# Designing a minibinder for a DUF3841 domain-containing protein from Acetoanaerobium

Target: MKDTVTLWTRQDKRILEVLESKGRFIMDSAHIEEKQMDIAQYYLKLYNWFSDRASSHVERPSDVKYPIWCSISEEYMLRKTEDTVVLKLEVPRKNVIYFNGGRWDMVLNHMYIPRDEEDDRAFKLELKNRGINNSFTLVDGPNANFYPDLKRKIIASWDRVFEIEDWNDIFTLQANIWEIPSKWILEIEK

Starting binder: DREELFEELFEIKQEFLNSDSFEEAIKALSKAYRKVIDYAIANGFDDDEYKELFFRVFEEFFRGFF

Structure prediction before any mutation:
């Protein structure tokens, strides 16, 4: 078995010019930082959080801030548009940031990620015992300053995004990479 | 109220599908999540109600983008 995996990613057509001239593509981070005040800042903080935690799993190049989102299956990501291309990549396994997409959605919604059903019930019971009707407001909502212990517990649970329990679950398993060197490209669909 | 939410989400889905950059995609996704959360807060949802709404939105509008 080769130590590589196949990934697919849809990118702006202009990526081809970058790949030809520089031999490498990375996500443009400078533009995102400039616009932080013009969008919902707390969601951008969550993407910053993801990137920082992902760097402990796969070393992030010094000139990269955000990863490139890829699909492990062509069937689940690809909607080509007139202004985009789809790249089929062969990527060394050590360079792939694997994560659970459903758990990432929980992070985006400020939800607690339980370890299992028993932990989920225990968390719900803790909320009930404290008279708390909803937990999604505890991190950055109306109740964010009232329950700092629960806020820390919720945020601490988010590292479970990187815990993969079923490597065959292609509906939840997602993959990110920090960069696309030209040598990783197998096919380009226009 | 709920119909208005879903109409807004449909428009945001079109922004997401037509996004040409990571930043545009994140902006569209962030808008959708913010509207779902704000709706849930305004209507006093508990966690089970919020999870059900979130799942419905994910299945109807964003499935296939991960």
């Amino acid at each position: 078995m080769k130590d590589t995996v196949t990934l697919w990613t849809r990118q702006d057509k202009r990526i081809l010019e970058v790949l030809e001239s520089k031999g490498r593509f990375i996500m443009d981070s400078a533009h995102i930082e400039e616009k932080q005040m013009d969008i919902a800042q707390y969601y951008l903080k969550l993407y910053n959080w993801f990137s920082d935690r992902a760097s402990s799993h796969v070393e992030r190049p010094s000139d990269v801030k955000y990863p490139i989102w890829c699909s492990i299956s062509e069937e689940y990501m690809l909607r080509k548009t007139e202004d985009t291309v789809v790249l089929k990549l062969e990527v060394p396994r050590k360079n792939v940031i694997y994560f659970n997409g459903g758990r990432w959605d929980m992070v985006l919604n400020h939800m607690y990620i339980p370890r299992d059903e028993e932990d989920d019930r225990a968390f719900k019971l803790e909320l009930k015992n404290r008279g708390i009707n909803n937990s999604f407001t505890l991190v950055d909502g109306p109740n964010a300053n009232f329950y700092p212990d629960l806020k820390r517990k919720i945020i601490a649970s988010w590292d479970r995004v990187f815990e993969i329990e079923d490597w065959n679950d292609i509906f939840t398993l997602q993959a990110n990479i920090w960069e696309i060197p030209s040598k990783w490209i197998l096919e380009i669909e226009k | 109220d709920r119909e208005e939410l879903f109409e807004e989400l449909f428009e945001i889905k079109q922004e997401f599908l037509n996004s040409d950059s990571f930043e545009e995609a994140i902006k569209a996704l962030s808008k959708a999540y913010r509207k779902v959360i704000d709706y849930a807060i305004a209507n006093g949802f508990d966690d089970d109600e919020y999870k059900e709404l979130f799942f419905r939105v994910f299945e109807e509008f964003f499935r296939g983008f991960f």

All structures and binding changes here are computed predictions rather than measurements.

## Phe22 to Pro, Lys27 to Phe, Ser30 to Val, Gly44 to Asn

Problem: True or false: these four binder swaps strengthen predicted binding.

Solution: True, by a large margin. The binder shifts position. Pro22 keeps only Trp69 of Phe22's broad target patch, Phe27 adds Lys35 to its Ile39 contact, and Val30 reaches beyond Tyr43 to Tyr42 and Leu108. Asn44 has no lasting partner. Greasier side chains at 27 and 30 plausibly suit this largely nonpolar surface, but no swap is isolated. This mutant becomes the reference, the best design so far, on which new swaps are made.

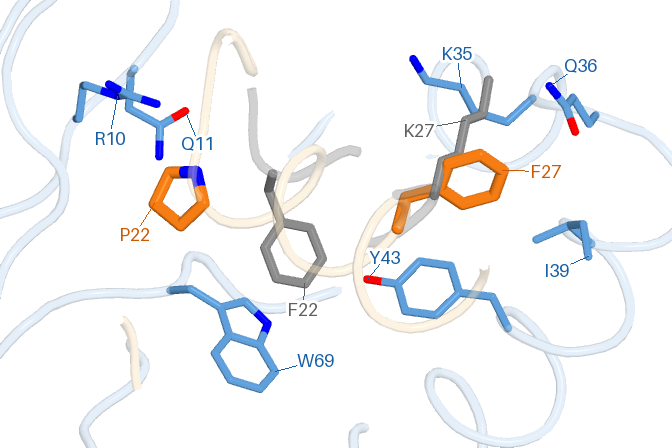
Phe22 to Pro and Lys27 to Phe near target Lys35, Ile39 and Trp69, with the old binder overlaid on the new pose (old side chains gray, new orange, target blue). Each close-up shows one of several predicted models, with close polar atoms joined by dashes; only those that persist from model to model count as bonds in the text.

## Tyr33 to Lys

Problem: Does Tyr33 to Lys do anything to binding at all?

Solution: Yes, it greatly weakens predicted binding. In the binder's second helix, Tyr33 lies against target Asp105, Leu108 and Asn109. Lysine forms a salt bridge with Asp105 but loses Asn109, and the charge pair apparently cannot replace a broad ring. Tyr33 stays.

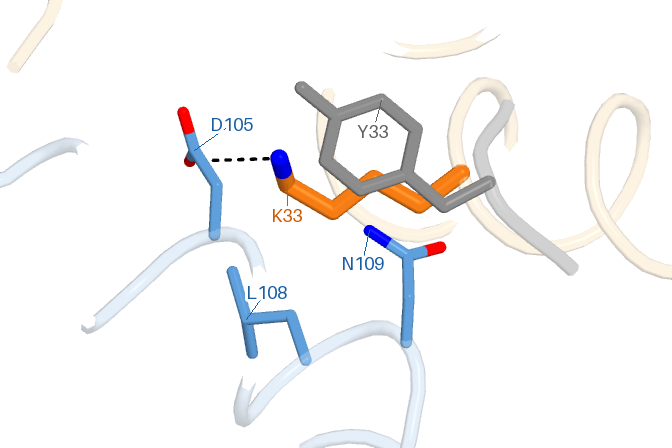
Tyr33 to Lys beside target Asp105, Leu108 and Asn109.

## Ile26 to Gln

Problem: Does Ile26 to Gln weaken or strengthen the association?

Solution: It strengthens it in the model. On the same helix, Ile26 touches target Tyr43 and Trp69, while glutamine keeps only Trp69. The contacts do not explain the gain. Gln26 joins the reference.

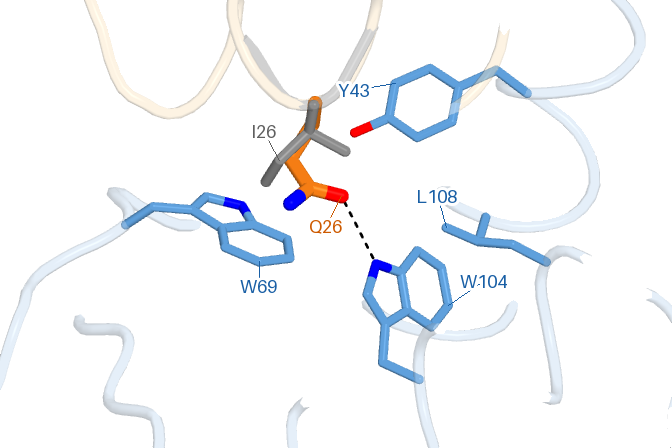
Ile26 to Gln among target Tyr43, Trp69 and Trp104.

## Gln26 to Trp, Lys31 to Phe, Tyr33 to Asn, Phe65 to Asp

Problem: Does this mutant still hold onto the target as well as before?

Solution: No, its predicted hold is weaker. Trp26 adds target Tyr47 and Trp104, but Phe31 loses Ile39 and Asp65 has no stable contact. Asn33 hydrogen bonds to Asn109 while giving up Asp105. Losing the Tyr33 ring is a plausible cause, though blame cannot be assigned. The reference stands.

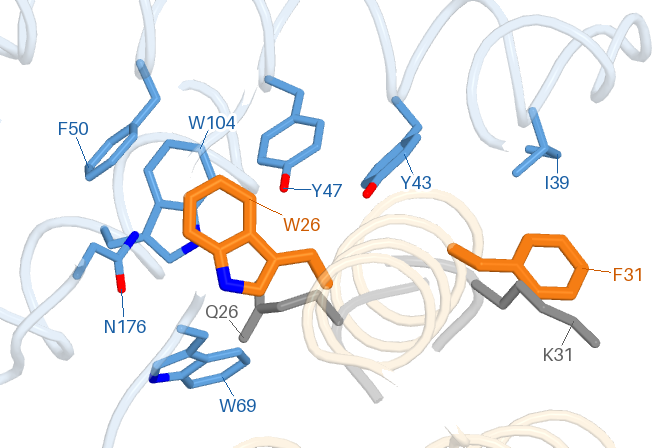
Gln26 to Trp and Lys31 to Phe near target Ile39, Tyr47, Trp69 and Trp104.

## Asp46 to Ser

Problem: True or false: Asp46 to Ser strengthens binding.

Solution: False; predicted binding is essentially unchanged. Asp46, in a binder loop, rests on target Asn133, whereas serine only grazes Asn133, Asn134 and Phe136. The acid seems dispensable, but without a gain the swap is dropped.

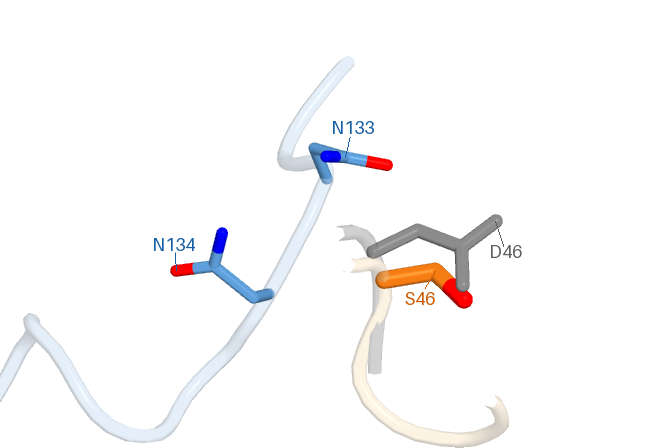
Asp46 to Ser near target Asn133 and Asn134.

## Glu24 to Gln

Problem: Does Glu24 to Gln affect binding at all?

Solution: Not really, it is computed to be neutral. Glu24, on the second helix, only brushes target His31 and Lys35, and glutamine finds no regular partner. Charge probably matters little at this fringe. Glu24 remains.

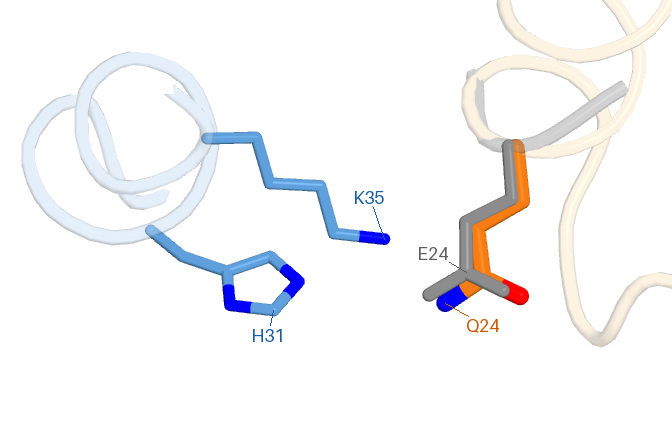
Glu24 to Gln near target His31 and Lys35.

## Val30 to Tyr, Phe45 to Thr, Asp47 to His, Phe65 to Tyr

Problem: Does this mutant weaken or strengthen the association?

Solution: Neither, according to the prediction. Tyr30 adds target Ile39 and Leu46, Thr45's backbone hydrogen bonds to Asn133 and Asn134, and Tyr65 meets Leu78. His47 gains Lys124 but loses Asp47's hydrogen bonds to Ser135. Gains and losses may cancel, and nothing is kept.

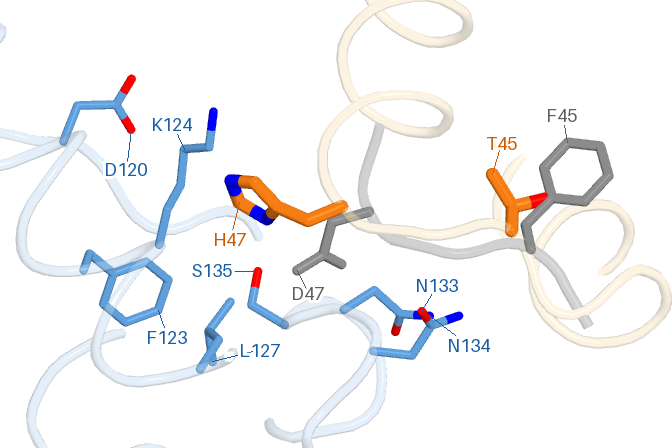
Asp47 to His and Phe45 to Thr near target Lys124, Asn133, Asn134 and Ser135.

## Ser21 to Tyr

Problem: With Ser21 to Tyr, does the binder hold on as well as before?

Solution: No, it is predicted to hold less well. Tyrosine keeps this loop position's contact with target Gln11 and adds a hydrogen bond to Asp12. However, binder Asp20 loses its backbone pairing with Asp12, and Glu23 its bond to Gln11. The bulky ring may displace the loop, so Ser21 stays.

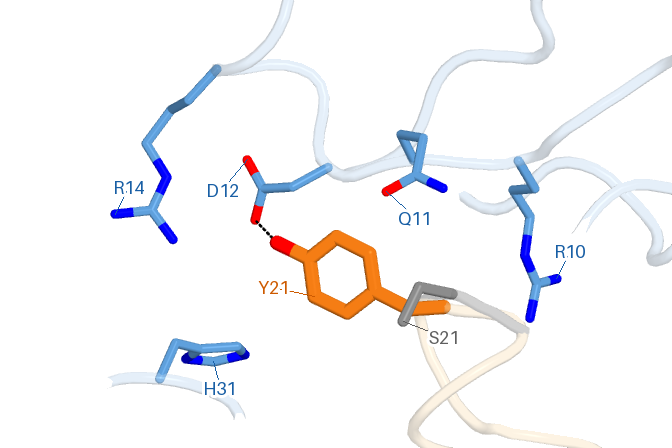
Ser21 to Tyr beside target Gln11 and Asp12.

## Phe54 to Arg

Problem: True or false: Phe54 to Arg strengthens binding.

Solution: False; modelled binding stays about level. In the binder's third helix, Phe54 covers target Asn109 and Met111. Arginine trades Met111 for a salt bridge with Asp105, while binder Tyr50 loses some packing. The exchange looks even, and Phe54 is retained.

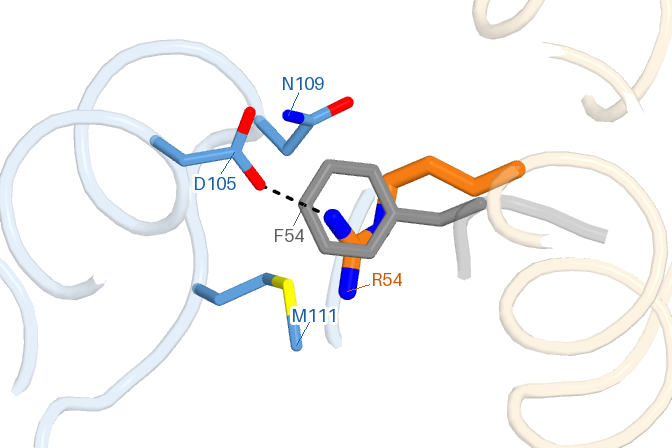
Phe54 to Arg near target Asp105, Asn109 and Met111.

## Glu24 to Ile

Problem: Does Glu24 to Ile make any difference to binding?

Solution: Not really, the prediction is neutral. Isoleucine settles against target His31, which glutamate only skims. With acid, amide and hydrocarbon performing alike, this position appears permissive. The reference is unchanged.

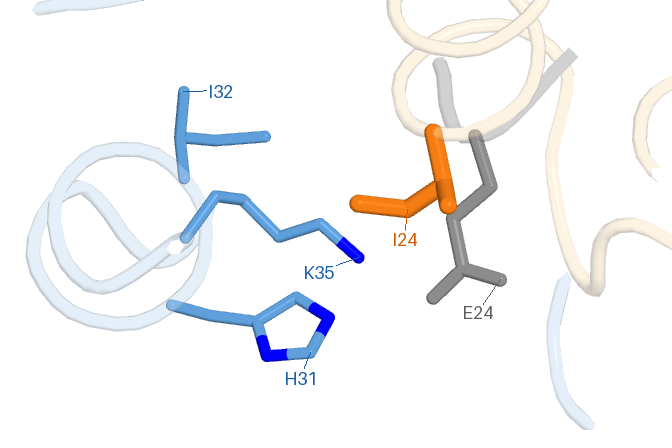
Glu24 to Ile near target His31, Ile32 and Lys35.

## Phe45 to Leu

Problem: Does Phe45 to Leu weaken or strengthen the association?

Solution: It is predicted to do neither. Phe45, in the loop before the third helix, lightly touches target Asn133, Asn134 and Phe136. Leu45 hydrogen bonds to Asn134 through its backbone, which needs no particular side chain. The swap is set aside.

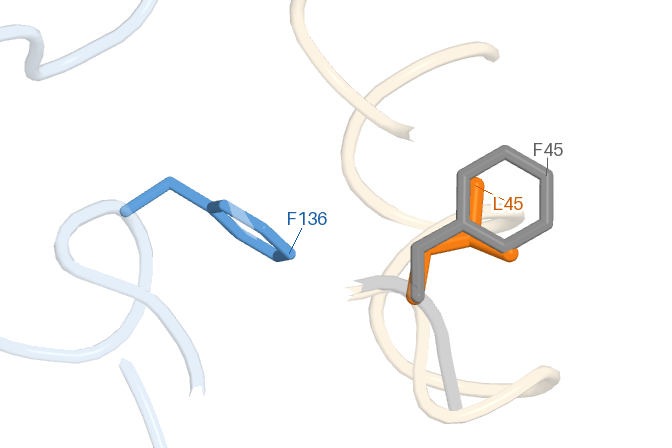
Phe45 to Leu beside target Phe136.

## Asp20 to Ser, Ser21 to Glu, Pro22 to Asp, Tyr33 to Glu

Problem: Does this mutant grip the target as well as the reference does?

Solution: No, its computed grip is far weaker. Ser20 loses the backbone pairing with target Asp12, Glu21 leaves Gln11 for Ser71 and Gln174, and Asp22 exchanges Trp69 for Leu78 and a salt bridge with Arg10. Glu33 puts negative charge beside Asp105 and loses Leu108. Both the rearranged loop and the missing ring could contribute. All four swaps are discarded.

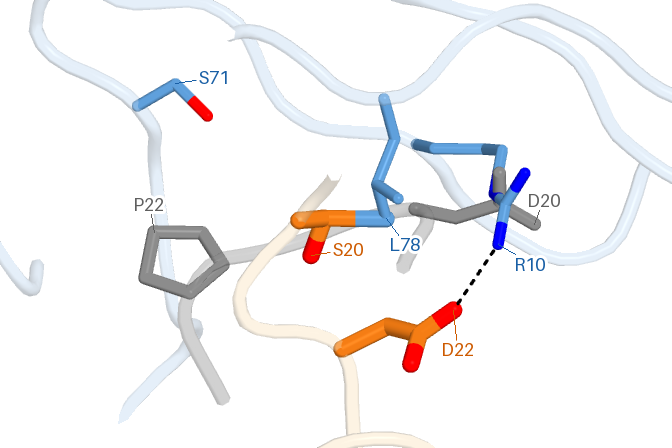
Asp20 to Ser and Pro22 to Asp near target Arg10, Ser71 and Leu78, with the old binder overlaid on the new pose.

## Phe65 to Leu

Problem: True or false: Phe65 to Leu strengthens binding.

Solution: True, predicted binding improves. In the binder's tail, both residues merely graze target Tyr76, and leucine also brushes Gln174, which explains little. The benefit may be indirect: binder Leu17 and Ser19 gain hydrogen bonds to target Arg10, and Pro22 now leans on it. Leu65 enters the reference.

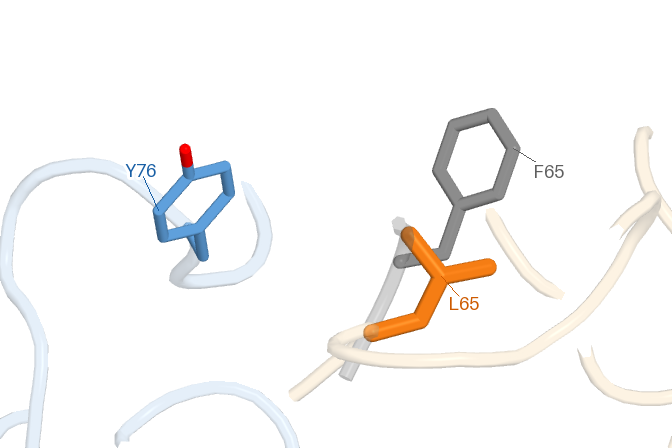
Phe65 to Leu near target Tyr76.

## Ser19 to Asn

Problem: Does Ser19 to Asn do anything to binding?

Solution: Yes, it weakens it in the model. Both residues hydrogen bond to target Arg10 through backbone and side chain. But binder Leu17 loses its bond to Arg10, and Phe16 leaves target Leu78. The larger amide perhaps nudges the loop out of place. Ser19 stays.

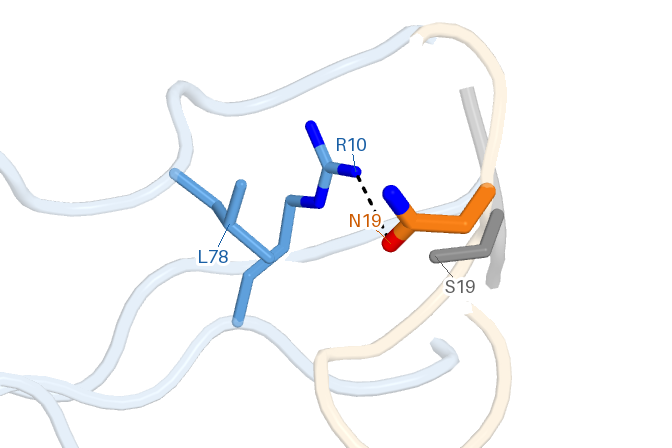
Ser19 to Asn near target Arg10 and Leu78.

## Phe54 to Tyr

Problem: Does Phe54 to Tyr weaken or strengthen the association?

Solution: Neither, as modelled. In the current reference, Phe54 contacts target Asp105, Met106, Asn109 and Met111. Tyrosine adds a hydrogen bond to Asp105 but loses Met106. As with arginine, a polar link to Asp105 brings no net gain, so Phe54 remains.

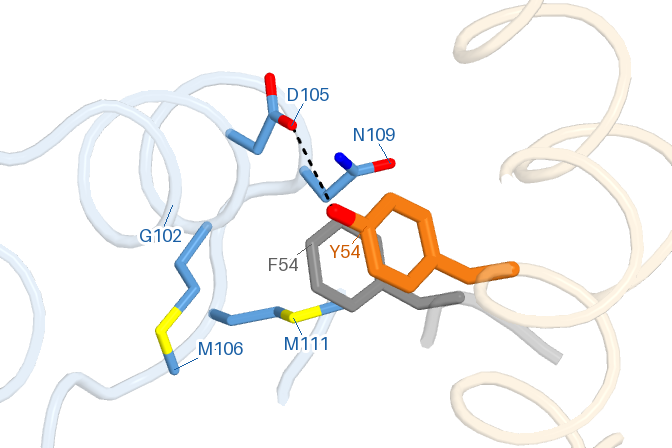
Phe54 to Tyr among target Asp105, Met106, Asn109 and Met111.

## Phe58 to Lys

Problem: With Phe58 to Lys, does the binder still hold on as well?

Solution: Yes, it is expected to hold just as well. Further along the third helix, Phe58 sits on target Gly102 and Asp105. Lysine gives up Gly102 and forms a salt bridge with Asp105, which may offset the lost packing. The swap is not adopted.

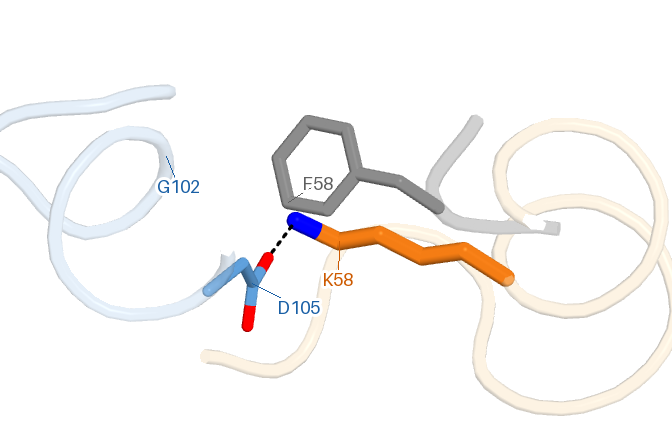
Phe58 to Lys near target Gly102 and Asp105.

## Tyr33 to Leu

Problem: True or false: Tyr33 to Leu strengthens binding.

Solution: False; predicted binding gets much weaker. Leucine still touches target Leu108 and Asn109, but loses tyrosine's packing and hydrogen bond with Asp105. Since lysine also fares badly, neither grease nor charge seems sufficient; the site probably favors a ring with a polar tip. Tyr33 is kept.

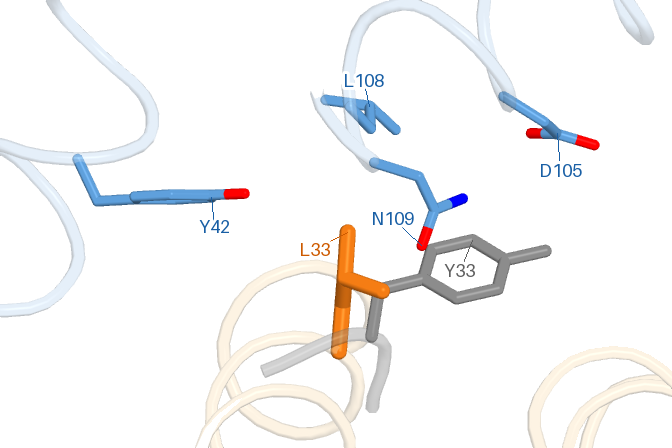
Tyr33 to Leu beside target Asp105, Leu108 and Asn109.

## Tyr50 to Phe

Problem: Does Tyr50 to Phe change binding at all?

Solution: Yes, it strengthens predicted binding. Both rings, on the third helix, nestle against target Asn109, Met111 and Phe136, and phenylalanine lacks the hydrogen bond to Asn109. In this partly greasy site, that bond may not repay the cost of stripping water from the hydroxyl. Phe50 is carried forward.

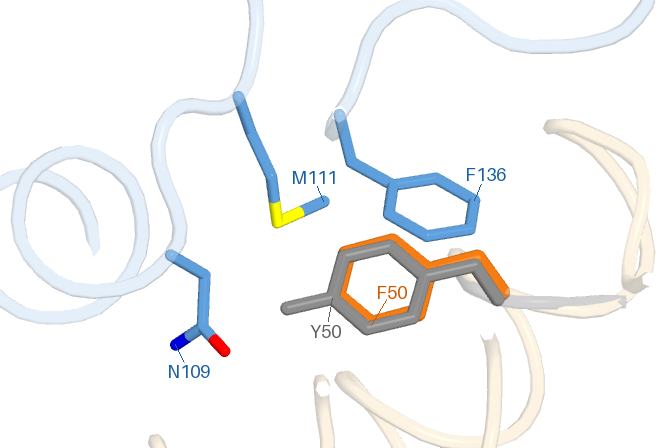
Tyr50 to Phe among target Asn109, Met111 and Phe136.

## The resulting design

The best design overall carries Pro22, Gln26, Phe27, Val30, Asn44, Phe50 and Leu65. It is predicted to bind far better than the starting binder, with a confidently modelled interface.

Final binder: DREELFEELFEIKQEFLNSDSPEEAQFALVKAYRKVIDYAIANNFDDDEFKELFFRVFEEFFRGLF

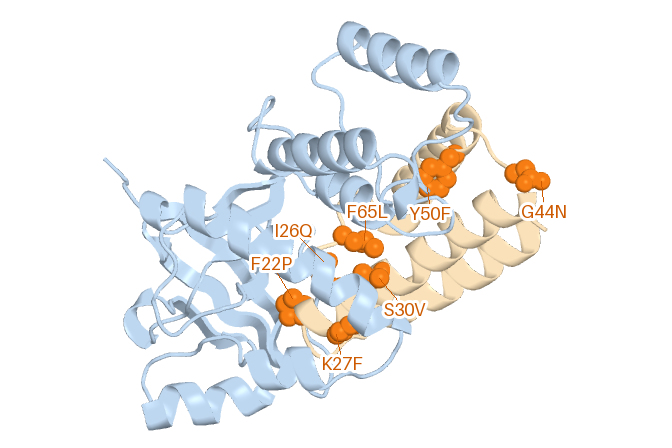
The final complex, with the target pale blue, the binder pale orange and side chains that differ from the start as orange spheres.

## What this target wants

The predictions favor a binder that covers target Asp105, Leu108, Asn109 and Met111 with aromatic rings: tyrosine at binder position 33, whose hydroxyl can reach Asp105, and phenylalanine at 50. Positions 54 and 58 also accept a basic side chain paired with Asp105, though without benefit.

Binder Phe27 and Val30 supply nonpolar packing around target Tyr43, and Pro22 meets Trp69, although these three are favored only as part of a group. Glutamine is preferred to isoleucine at 26, where it hydrogen bonds to target Trp104 in the final model. Leucine is preferred to phenylalanine at 65.

In the binder loop facing target Arg10 to Asp12, the predictions favor small serines at 19 and 21, which appear to preserve the neighboring backbone hydrogen bonds. At the other end, binder Asp47 hydrogen bonds to target Ser135, while positions 24, 45 and 46 tolerate the substitutions tried.

The predictions argue against replacing Tyr33, enlarging the loop serines, or counting on a new salt bridge to improve on a well-packed ring.